# Side-chain changes in a minibinder against a Bacillales DUF2507 domain-containing protein

The surface that the binder covers on this DUF2507 domain-containing protein from Bacillales is built from helices and adjoining loops, and mixes aromatic, polar and charged side chains. The binder is a helical minibinder of 94 residues.

Target sequence: MSTVKLSQWEMMLLETARANGFVDEEIIHKLRTDNRQAFADVEGGRYDFSDLFELAQQDPFTLETAIREGYQIKFTTINGVKFLLNKRFGLTAETDYQVQETALDQIRLTDDALAAVHSTLSPNWRIIELEKQPVQKETIVRIELAQ

Starting binder sequence: SKRYFNMLFNMLEEVMRKAKEEAGRNPRIYRSILIQLLMIGEMIERYQPEVEEEEEEEEEDEEEEFRQESAFFALFMMLLDLEEIIKRLEREAQ

Predicted structure:
């Protein structure tokens, strides 16, 4: 089965729900039951989750597969990478890693997180392993535009 | 579409309010942030669709819709970056 794909915007909504305490099966349940108010108060009501509910109605298999098994972002900008790192792993730009014009540098990821980032980023990004720390199961990486 | 504009507008207002509250204490630091927020506001208005006018229906291909959504996403991320800068400055002032 090939990896399902989400837009950068759909990634934003899903990862925001996850970061705000909703577990994956809870998210699936809210979407299946069309409970449009389930995420209304997330981060002060800043986000409009309508597009996630619309995807769940139009293509529930894609959405539930993305949640349960993972997804790739169709097209990711540097801002999308920053957003993903922040919402999924709690990393903050210029605090936890360095921002360059076309790259994010010195990012410390667990090996599990690195594998997730590898499968999630669109192919216009490449990941360069700078230093492996096998005892800690962590790797320092650089994520940059692929040429 | 109109949902993305509502998110952008609400986020801009919130970040602007936070920046203005802090400007009284540190006006030089927050002046640059406020100028950037005003510029973002102008960009949001420029890309705002004319959905409220039902007299004219524009045919948009998928490429133009994607381009508009990408622009709005970029603006939203810029607002999040400015919000984080404000939070960091508040922490450093304590």
């Amino acid at each position: 089965m090939s990896t399902v794909k989400l837009s950068q915007w759909e990634m934003m909504l899903l990862e925001t729900a996850r970061a705000n305490g909703f577990v994956d099966e809870e998210i699936i349940h809210k979407l299946r039951t069309d409970n449009r108010q389930a995420f209304a108060d997330v981060e002060g009501g800043r986000y409009d989750f309508s597009d996630l509910f619309e995807l769940a109605q139009q293509d529930p298999f894609t959405l539930e597969t993305a949640i349960r098994e993972g997804y790739q972002i169709k097209f990711t900008t540097i801002n999308g990478v920053k957003f993903l790192l922040n919402k999924r792993f709690g990393l903050t730009a210029e605090t936890d890693y360095q921002v360059q014009e076309t790259a994010l540098d010195q990012i410390r990821l667990t090996d599990d997180a690195l594998a997730a980032v590898h499968s999630t980023l669109s192919p216009n990004w490449r990941i360069i392993e700078l230093e492996k720390q096998p005892v800690q199961k962590e790797t320092i990486v650089r994520i940059e535009l692929a040429q | 579409s109109k949902r993305y504009f509502n998110m952008l507008f609400n986020m801009l207002e919130e970040v602007m309010r936070k920046a203005k509250e802090e400007a009284g204490r540190n006006p030089r630091i927050y002046r640059s942030i406020l100028i950037q927020l005003l510029m973002i506001g102008e960009m949001i208005e420029r890309y705002q669709p004319e959905v409220e006018e039902e007299e004219e229906e524009e045919e948009e291909d998928e490429e133009e819709e994607f381009r508009q959504e990408s622009a709005f996403f970029a603006l939203f991320m810029m607002l999040l970056d400015l919000e984080e800068i404000i939070k960091r400055l508040e922490r450093e002032a304590q």

All structures and effects on binding described here are computed estimates, not measurements. Each mutant is made from and compared with the template, the best design up to that point.

## p.Ala74Leu and p.Asp81Glu

Should p.Ala74Leu and p.Asp81Glu be adopted in helix 3, the target is predicted to be held more weakly. In the template, Ala74 only grazes target Asn79, and Asp81 has no stable partner. The mutant cannot be placed reliably on the target, so the contacts neither explain the loss nor assign it to either change.

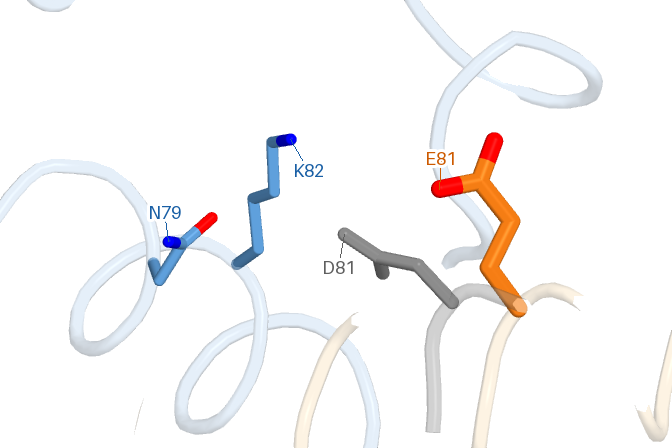
The p.Asp81Glu site with target Asn79 and Lys82, showing the old side chain in gray, the new one in orange and target residues in blue. Throughout, dashed lines are the polar contacts of just the one model drawn; the description keeps to bonds found in a majority of the models.

## p.Arg3Phe

For p.Arg3Phe, in helix 1, predicted binding is far lower. Binder Arg3 lies against target Asp48 and Ser50 and forms salt bridges with Asp51 and Glu54, whereas the mutant has no dependable binding mode. An uncharged ring is presumably a poor match for this acidic patch.

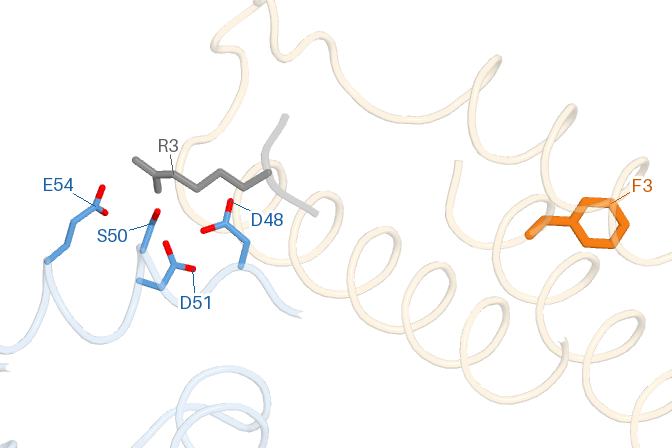
The p.Arg3Phe mutant laid onto the template's pose, with target Asp48, Ser50, Asp51 and Glu54.

## p.Phe72His and p.Met77Tyr

Binding is modelled for p.Phe72His and p.Met77Tyr in helix 3, which together hurt it severely. Binder Phe72 brushes target Trp9, and Met77 rests on target Asn79 and Phe83. The mutant's placement is uncertain; added polarity at binder position 72, a bulky, rigid ring at 77, or both could be responsible.

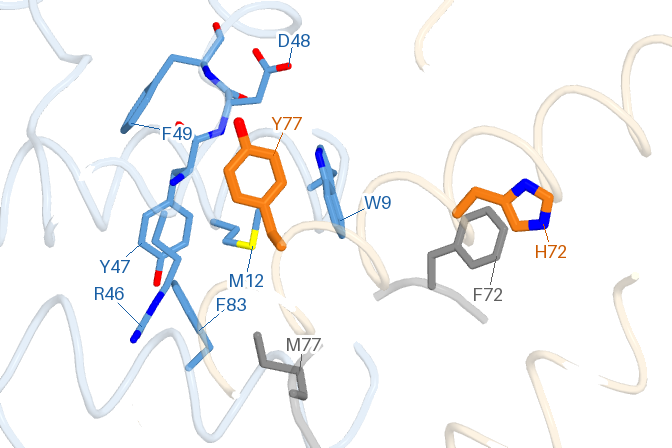
The p.Phe72His and p.Met77Tyr mutant laid onto the template's pose, with target residues including Trp9, Met12, Tyr47 and Phe83.

## p.Tyr4Met

Should p.Tyr4Met be adopted in helix 1, the target is expected to be held more tightly. Binder Tyr4 contacts target Trp9 and hydrogen-bonds to target Asp51; methionine keeps only the Trp9 contact. The hydrogen bond thus appears dispensable, and a flexible nonpolar chain may settle more easily against the indole ring. This mutant becomes the template.

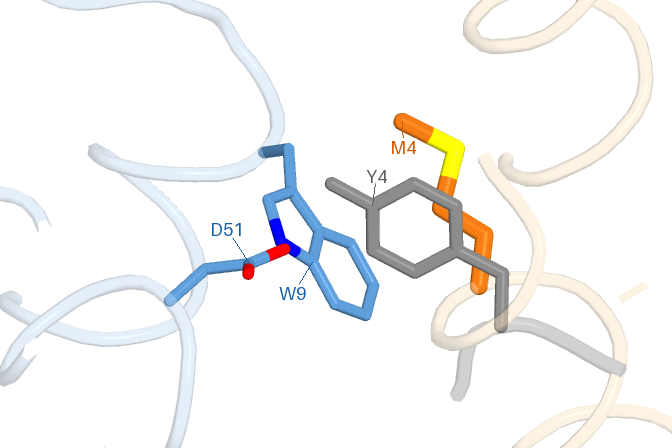
The p.Tyr4Met site with target Trp9 and Asp51.

## p.Phe76Leu

For p.Phe76Leu, in helix 3, computed binding is lower. Binder Phe76 spans target Arg46, Tyr47 and Phe83, but leucine reaches only Phe83. Hydrophobicity alone seems insufficient here, probably because the smaller side chain cannot bridge the target's loop and helix.

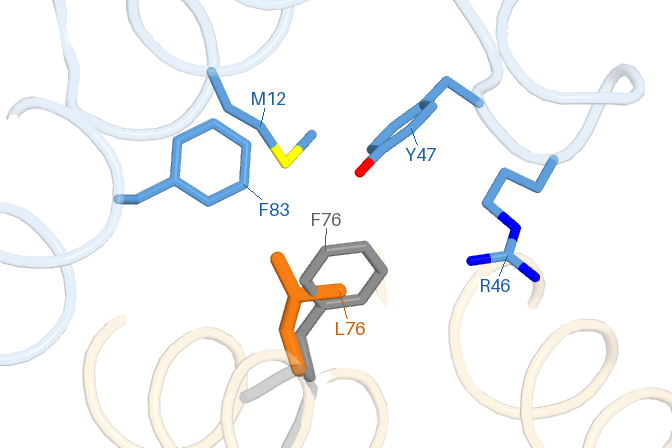
The p.Phe76Leu site with target Met12, Arg46, Tyr47 and Phe83.

## p.Met11Phe and p.Phe76Leu

Binding is computed for p.Met11Phe in helix 1 with p.Phe76Leu in helix 3, a pair that hurts it greatly. Both original side chains lean on target Arg46, and no trustworthy complex emerges once they are replaced. Since p.Phe76Leu alone costs less, the ring at position 11 appears to add a penalty in this setting.

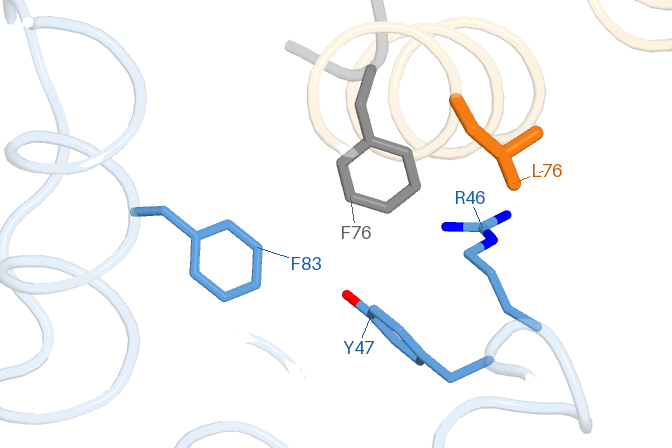
The p.Phe76Leu site of the double mutant laid onto the template's pose, with target Arg46, Tyr47 and Phe83.

## p.Glu14Asp and p.Glu83Asp

Should p.Glu14Asp in helix 1 and p.Glu83Asp in helix 3 be adopted, a weaker hold on the target is predicted. Both changes keep the charge but shorten the side chain. Binder position 14 loses its faint contact with target Arg46, while position 83 retains its salt bridge to that residue. Reach may therefore matter as well as charge, although the two effects cannot be separated.

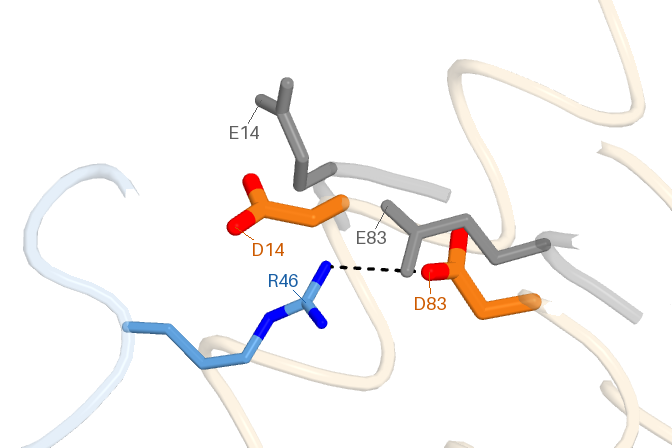
The p.Glu14Asp and p.Glu83Asp sites with target Arg46.

## p.Met77Ile

For p.Met77Ile, in helix 3, predicted binding is roughly steady. In the current template Met77 meets target Asn79 and Lys82, and isoleucine keeps only Asn79. Another nonpolar side chain of similar size seems adequate, but the template retains methionine.

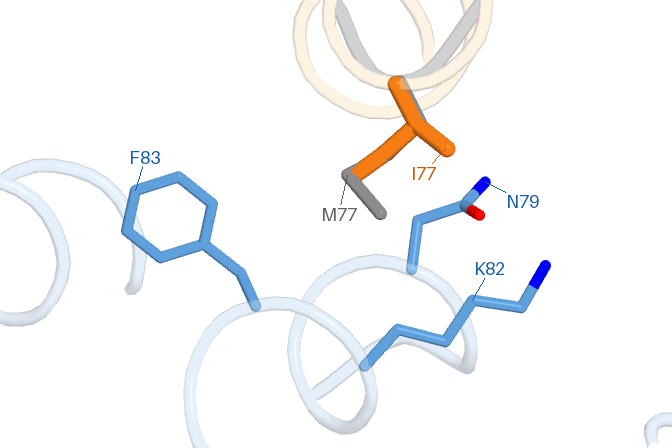
The p.Met77Ile site with target Asn79, Lys82 and Phe83.

## p.Phe9Gly

Binding is modelled for p.Phe9Gly in helix 1, which neither helps nor hurts it appreciably. Neither residue at this position engages the target consistently. Elsewhere, binder Phe76 loses contact with target Arg46 at no evident cost. The template is unchanged.

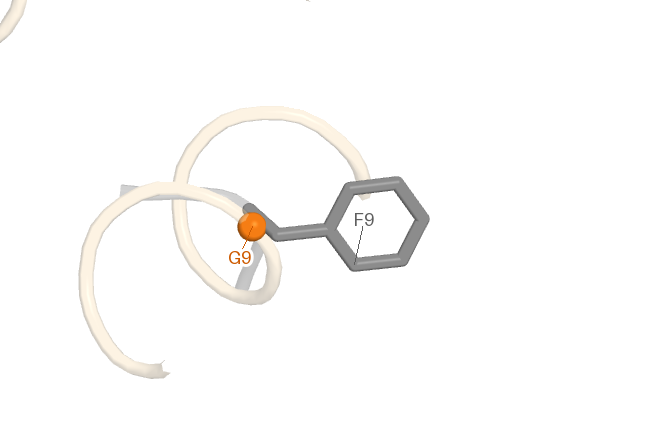
The p.Phe9Gly site, with no target residue close enough to be drawn.

## p.Glu69His and p.Phe73Gln

Should p.Glu69His and p.Phe73Gln be adopted in helix 3, the target is expected to be held far more weakly. Binder Glu69 skims target Ser7, Gln8 and Trp9, while Phe73 nestles among target Gln8, Met12, Asn79, Gly80 and Phe83. The mutant has no well-defined placement. Losing so enclosed a ring is a plausible cause, but neither change is tested alone.

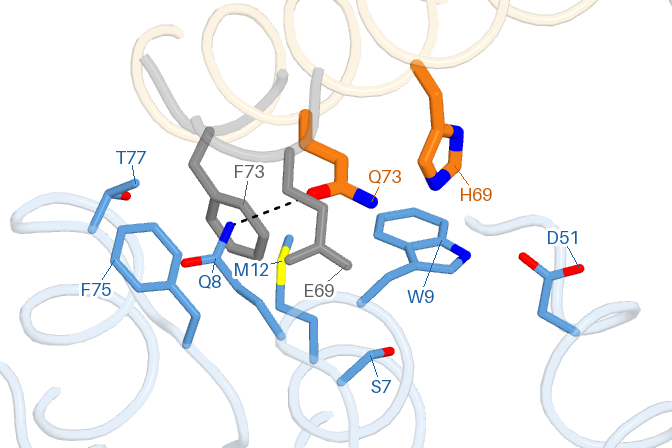
The p.Glu69His and p.Phe73Gln sites with target residues including Ser7, Gln8, Trp9 and Met12.

## p.Phe66Trp and p.Glu69Asn

For p.Phe66Trp with p.Glu69Asn, both in helix 3, modelled binding is much lower. Binder Phe66 sits against Phe75 in a target loop, and Glu69 lies at the edge of target Ser7, Gln8 and Trp9. Without a reliable model of the mutant complex, the enlarged ring and the lost charge remain equally possible explanations.

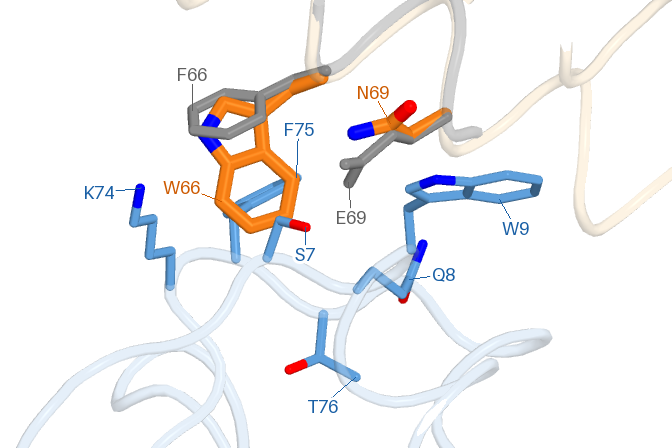
The p.Phe66Trp and p.Glu69Asn mutant laid onto the template's pose, with target residues including Ser7, Gln8, Trp9 and Phe75.

## p.Glu69Asp and p.Phe72Met

Binding is computed for p.Glu69Asp and p.Phe72Met in helix 3, which together hurt it badly. In this template Phe72 rests on target Trp9 and Met12, and Glu69 lightly touches target residues 7 to 9; neither replacement keeps a stable contact. The binder shifts: its Met77 gains target Phe83, but its Arg3 loses target Ser50 and Glu54, and its Met4 leaves target Trp9. One or both original residues may help to position the whole binder.

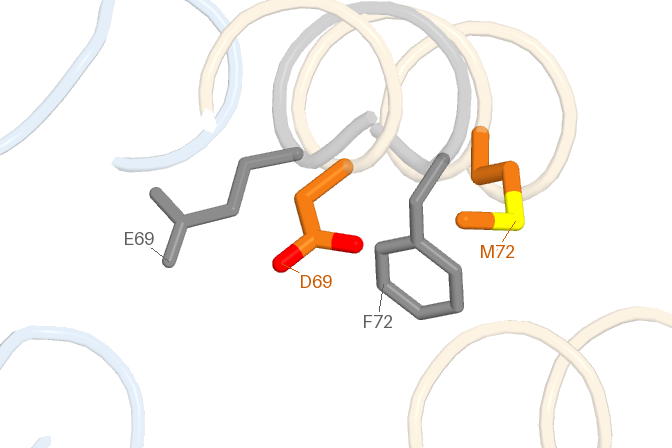
The p.Glu69Asp and p.Phe72Met sites, with the template laid onto the new pose and no target residue near enough to draw.

## p.Phe66Glu

Should p.Phe66Glu be adopted in helix 3, a far weaker hold on the target is predicted. The change removes the ring that meets target Phe75, and the binder's position becomes uncertain. A carboxylate is costly to shield from water and presumably substitutes poorly in this aromatic pairing.

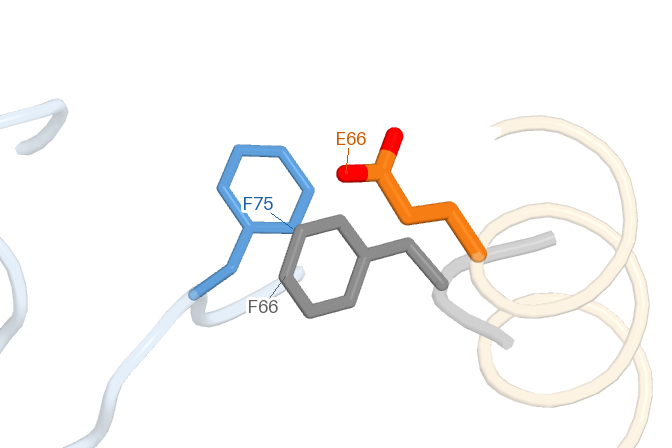
The p.Phe66Glu mutant laid onto the template's pose, with target Phe75.

## p.Phe76Gln

For p.Phe76Gln, in helix 3, predicted binding is far lower. The ring lying against target Arg46, Tyr47 and Phe83 gives way to a polar amide, and no credible binding mode remains. Taken with the milder loss for leucine, this suggests that both nonpolar character and ring size count at this position.

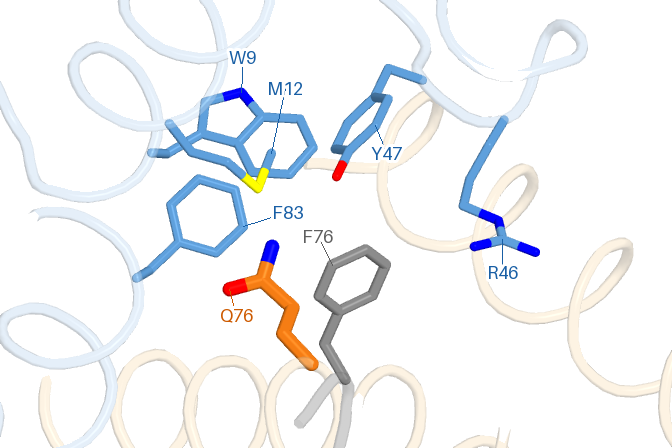
The p.Phe76Gln mutant laid onto the template's pose, with target Trp9, Met12, Arg46, Tyr47 and Phe83.

## p.Ser70Ala

Binding is modelled for p.Ser70Ala in helix 3, which helps it. Serine and alanine alike only graze target Thr77, but binder Phe66, a turn away, gains contact with target Lys74. Alanine favors helices more than serine does and may steady this segment. The change is carried into the template.

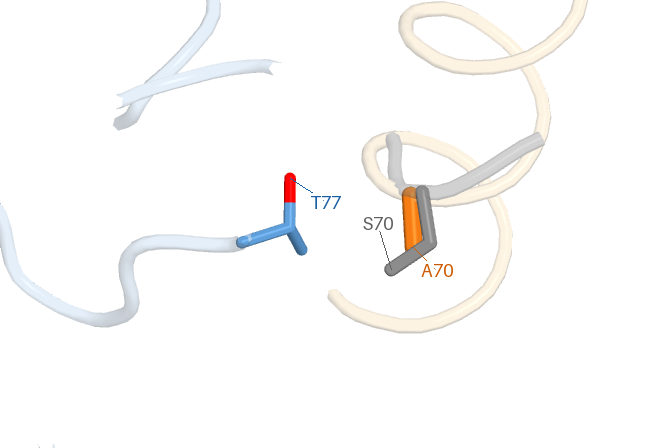
The p.Ser70Ala site with target Thr77.

## p.Arg3Met

Should p.Arg3Met be adopted in helix 1, the target is expected to be held more weakly. Methionine keeps neither the contacts with target Asp48 and Ser50 nor the salt bridges to Asp51 and Glu54, and the binder docks differently. As with phenylalanine, the missing positive charge is a likely cause.

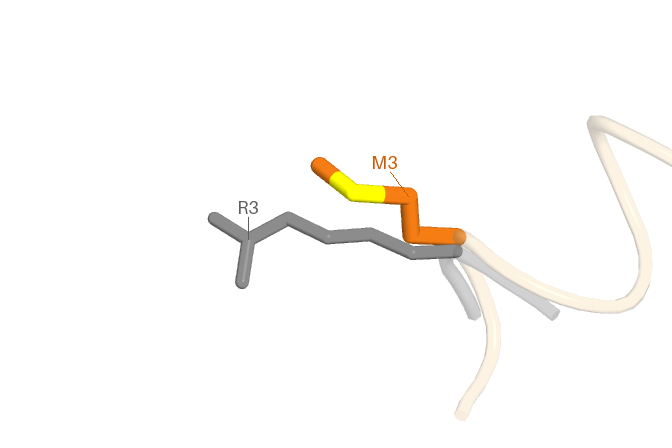
The p.Arg3Met site, with the template laid onto the new pose and no target residue near enough to draw.

## p.Phe9Gly and p.Pro49Ala

For p.Phe9Gly in helix 1 with p.Pro49Ala in helix 2, computed binding is higher, and both changes enter the template. Neither position has a lasting target contact before or after. Elsewhere, binder Ser1 gains a hydrogen bond to target Asp51, and binder Arg3 settles against Asp51 but loses its salt bridge to target Glu54. Target Met12 exchanges binder Met7 for Phe76, which leaves target Arg46.

These exchanges do not clearly explain the gain. Removing a proline may relieve helical strain, but p.Phe9Gly alone is neutral only as tested on an earlier template, so the credit stays with the pair.

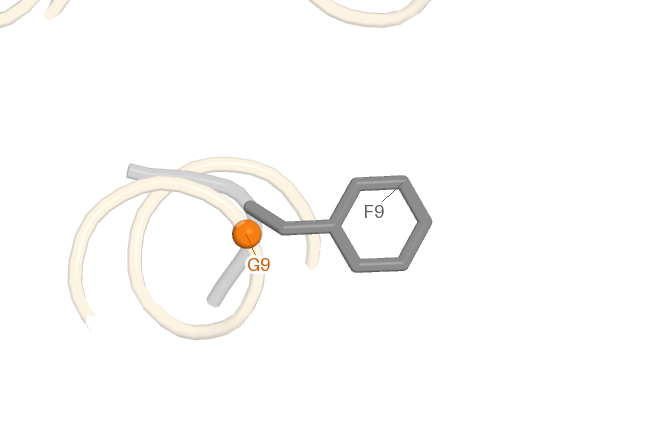
The p.Phe9Gly site of the double mutant, with no target residue close enough to be drawn.

## p.Met11Phe and p.Phe66Glu

Binding is computed for p.Met11Phe in helix 1 and p.Phe66Glu in helix 3, which together hurt it. Binder Phe11 preserves the contact with target Arg46, while Glu66 keeps target Phe75 but loses Lys74. Binder Met7 gains target Met12 and Arg46, binder Phe76 regains Arg46, and binder Arg3 sits less closely against target Asp51. The earlier result for p.Phe66Glu makes it the likelier cause, although on this template it is not isolated. Neither change is kept.

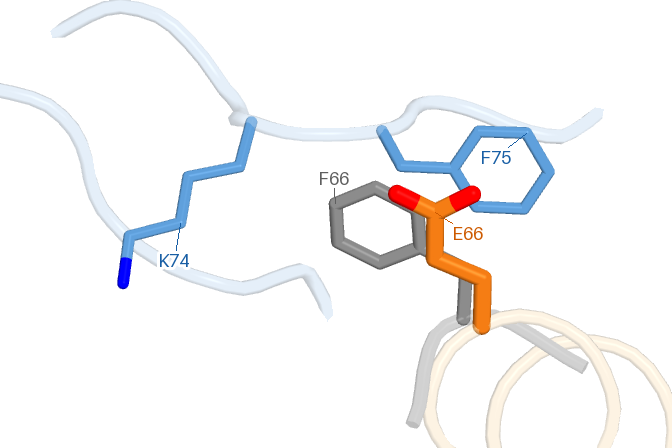
The p.Phe66Glu site with target Lys74 and Phe75.

## The design with p.Tyr4Met, p.Phe9Gly, p.Pro49Ala and p.Ser70Ala

The best design overall carries these four changes. It is predicted to bind far better than the starting binder, and its interface is modelled with confidence.

Final binder sequence: SKRMFNMLGNMLEEVMRKAKEEAGRNPRIYRSILIQLLMIGEMIERYQAEVEEEEEEEEEDEEEEFRQEAAFFALFMMLLDLEEIIKRLEREAQ

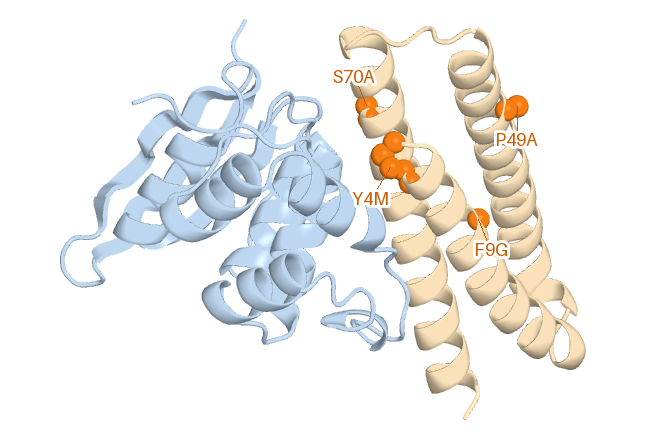
The whole final complex, with the target in pale blue, the binder in pale orange and the side chains that differ from the start as orange spheres.

The predictions favor an aromatic face on binder helix 3. Phe66 meets target Lys74 and Phe75, and Phe76 meets target Met12, Tyr47 and Phe83; single changes support phenylalanine at both. Binder Phe72 and Phe73 cover target Trp9 and Met12, and binder Glu69 hydrogen-bonds to target Ser7 and the Gln8 backbone, although the evidence for these positions comes from paired changes. Position 77 accepts methionine or isoleucine against target Asn79.

Around this face, the favored binder offers Arg3 to the acidic patch at target Asp51, and Glu14 and Glu83 to target Arg46. Its methionines at 4 and 7 lie on target Trp9, and the one at 11 on Arg46. Alanine is preferred at binder position 70, as is the combination of Gly9 and Ala49 outside the interface. The predictions argue against uncharged residues at position 3, an acid at 66, smaller or polar side chains at 76, and shortening both acids that face target Arg46.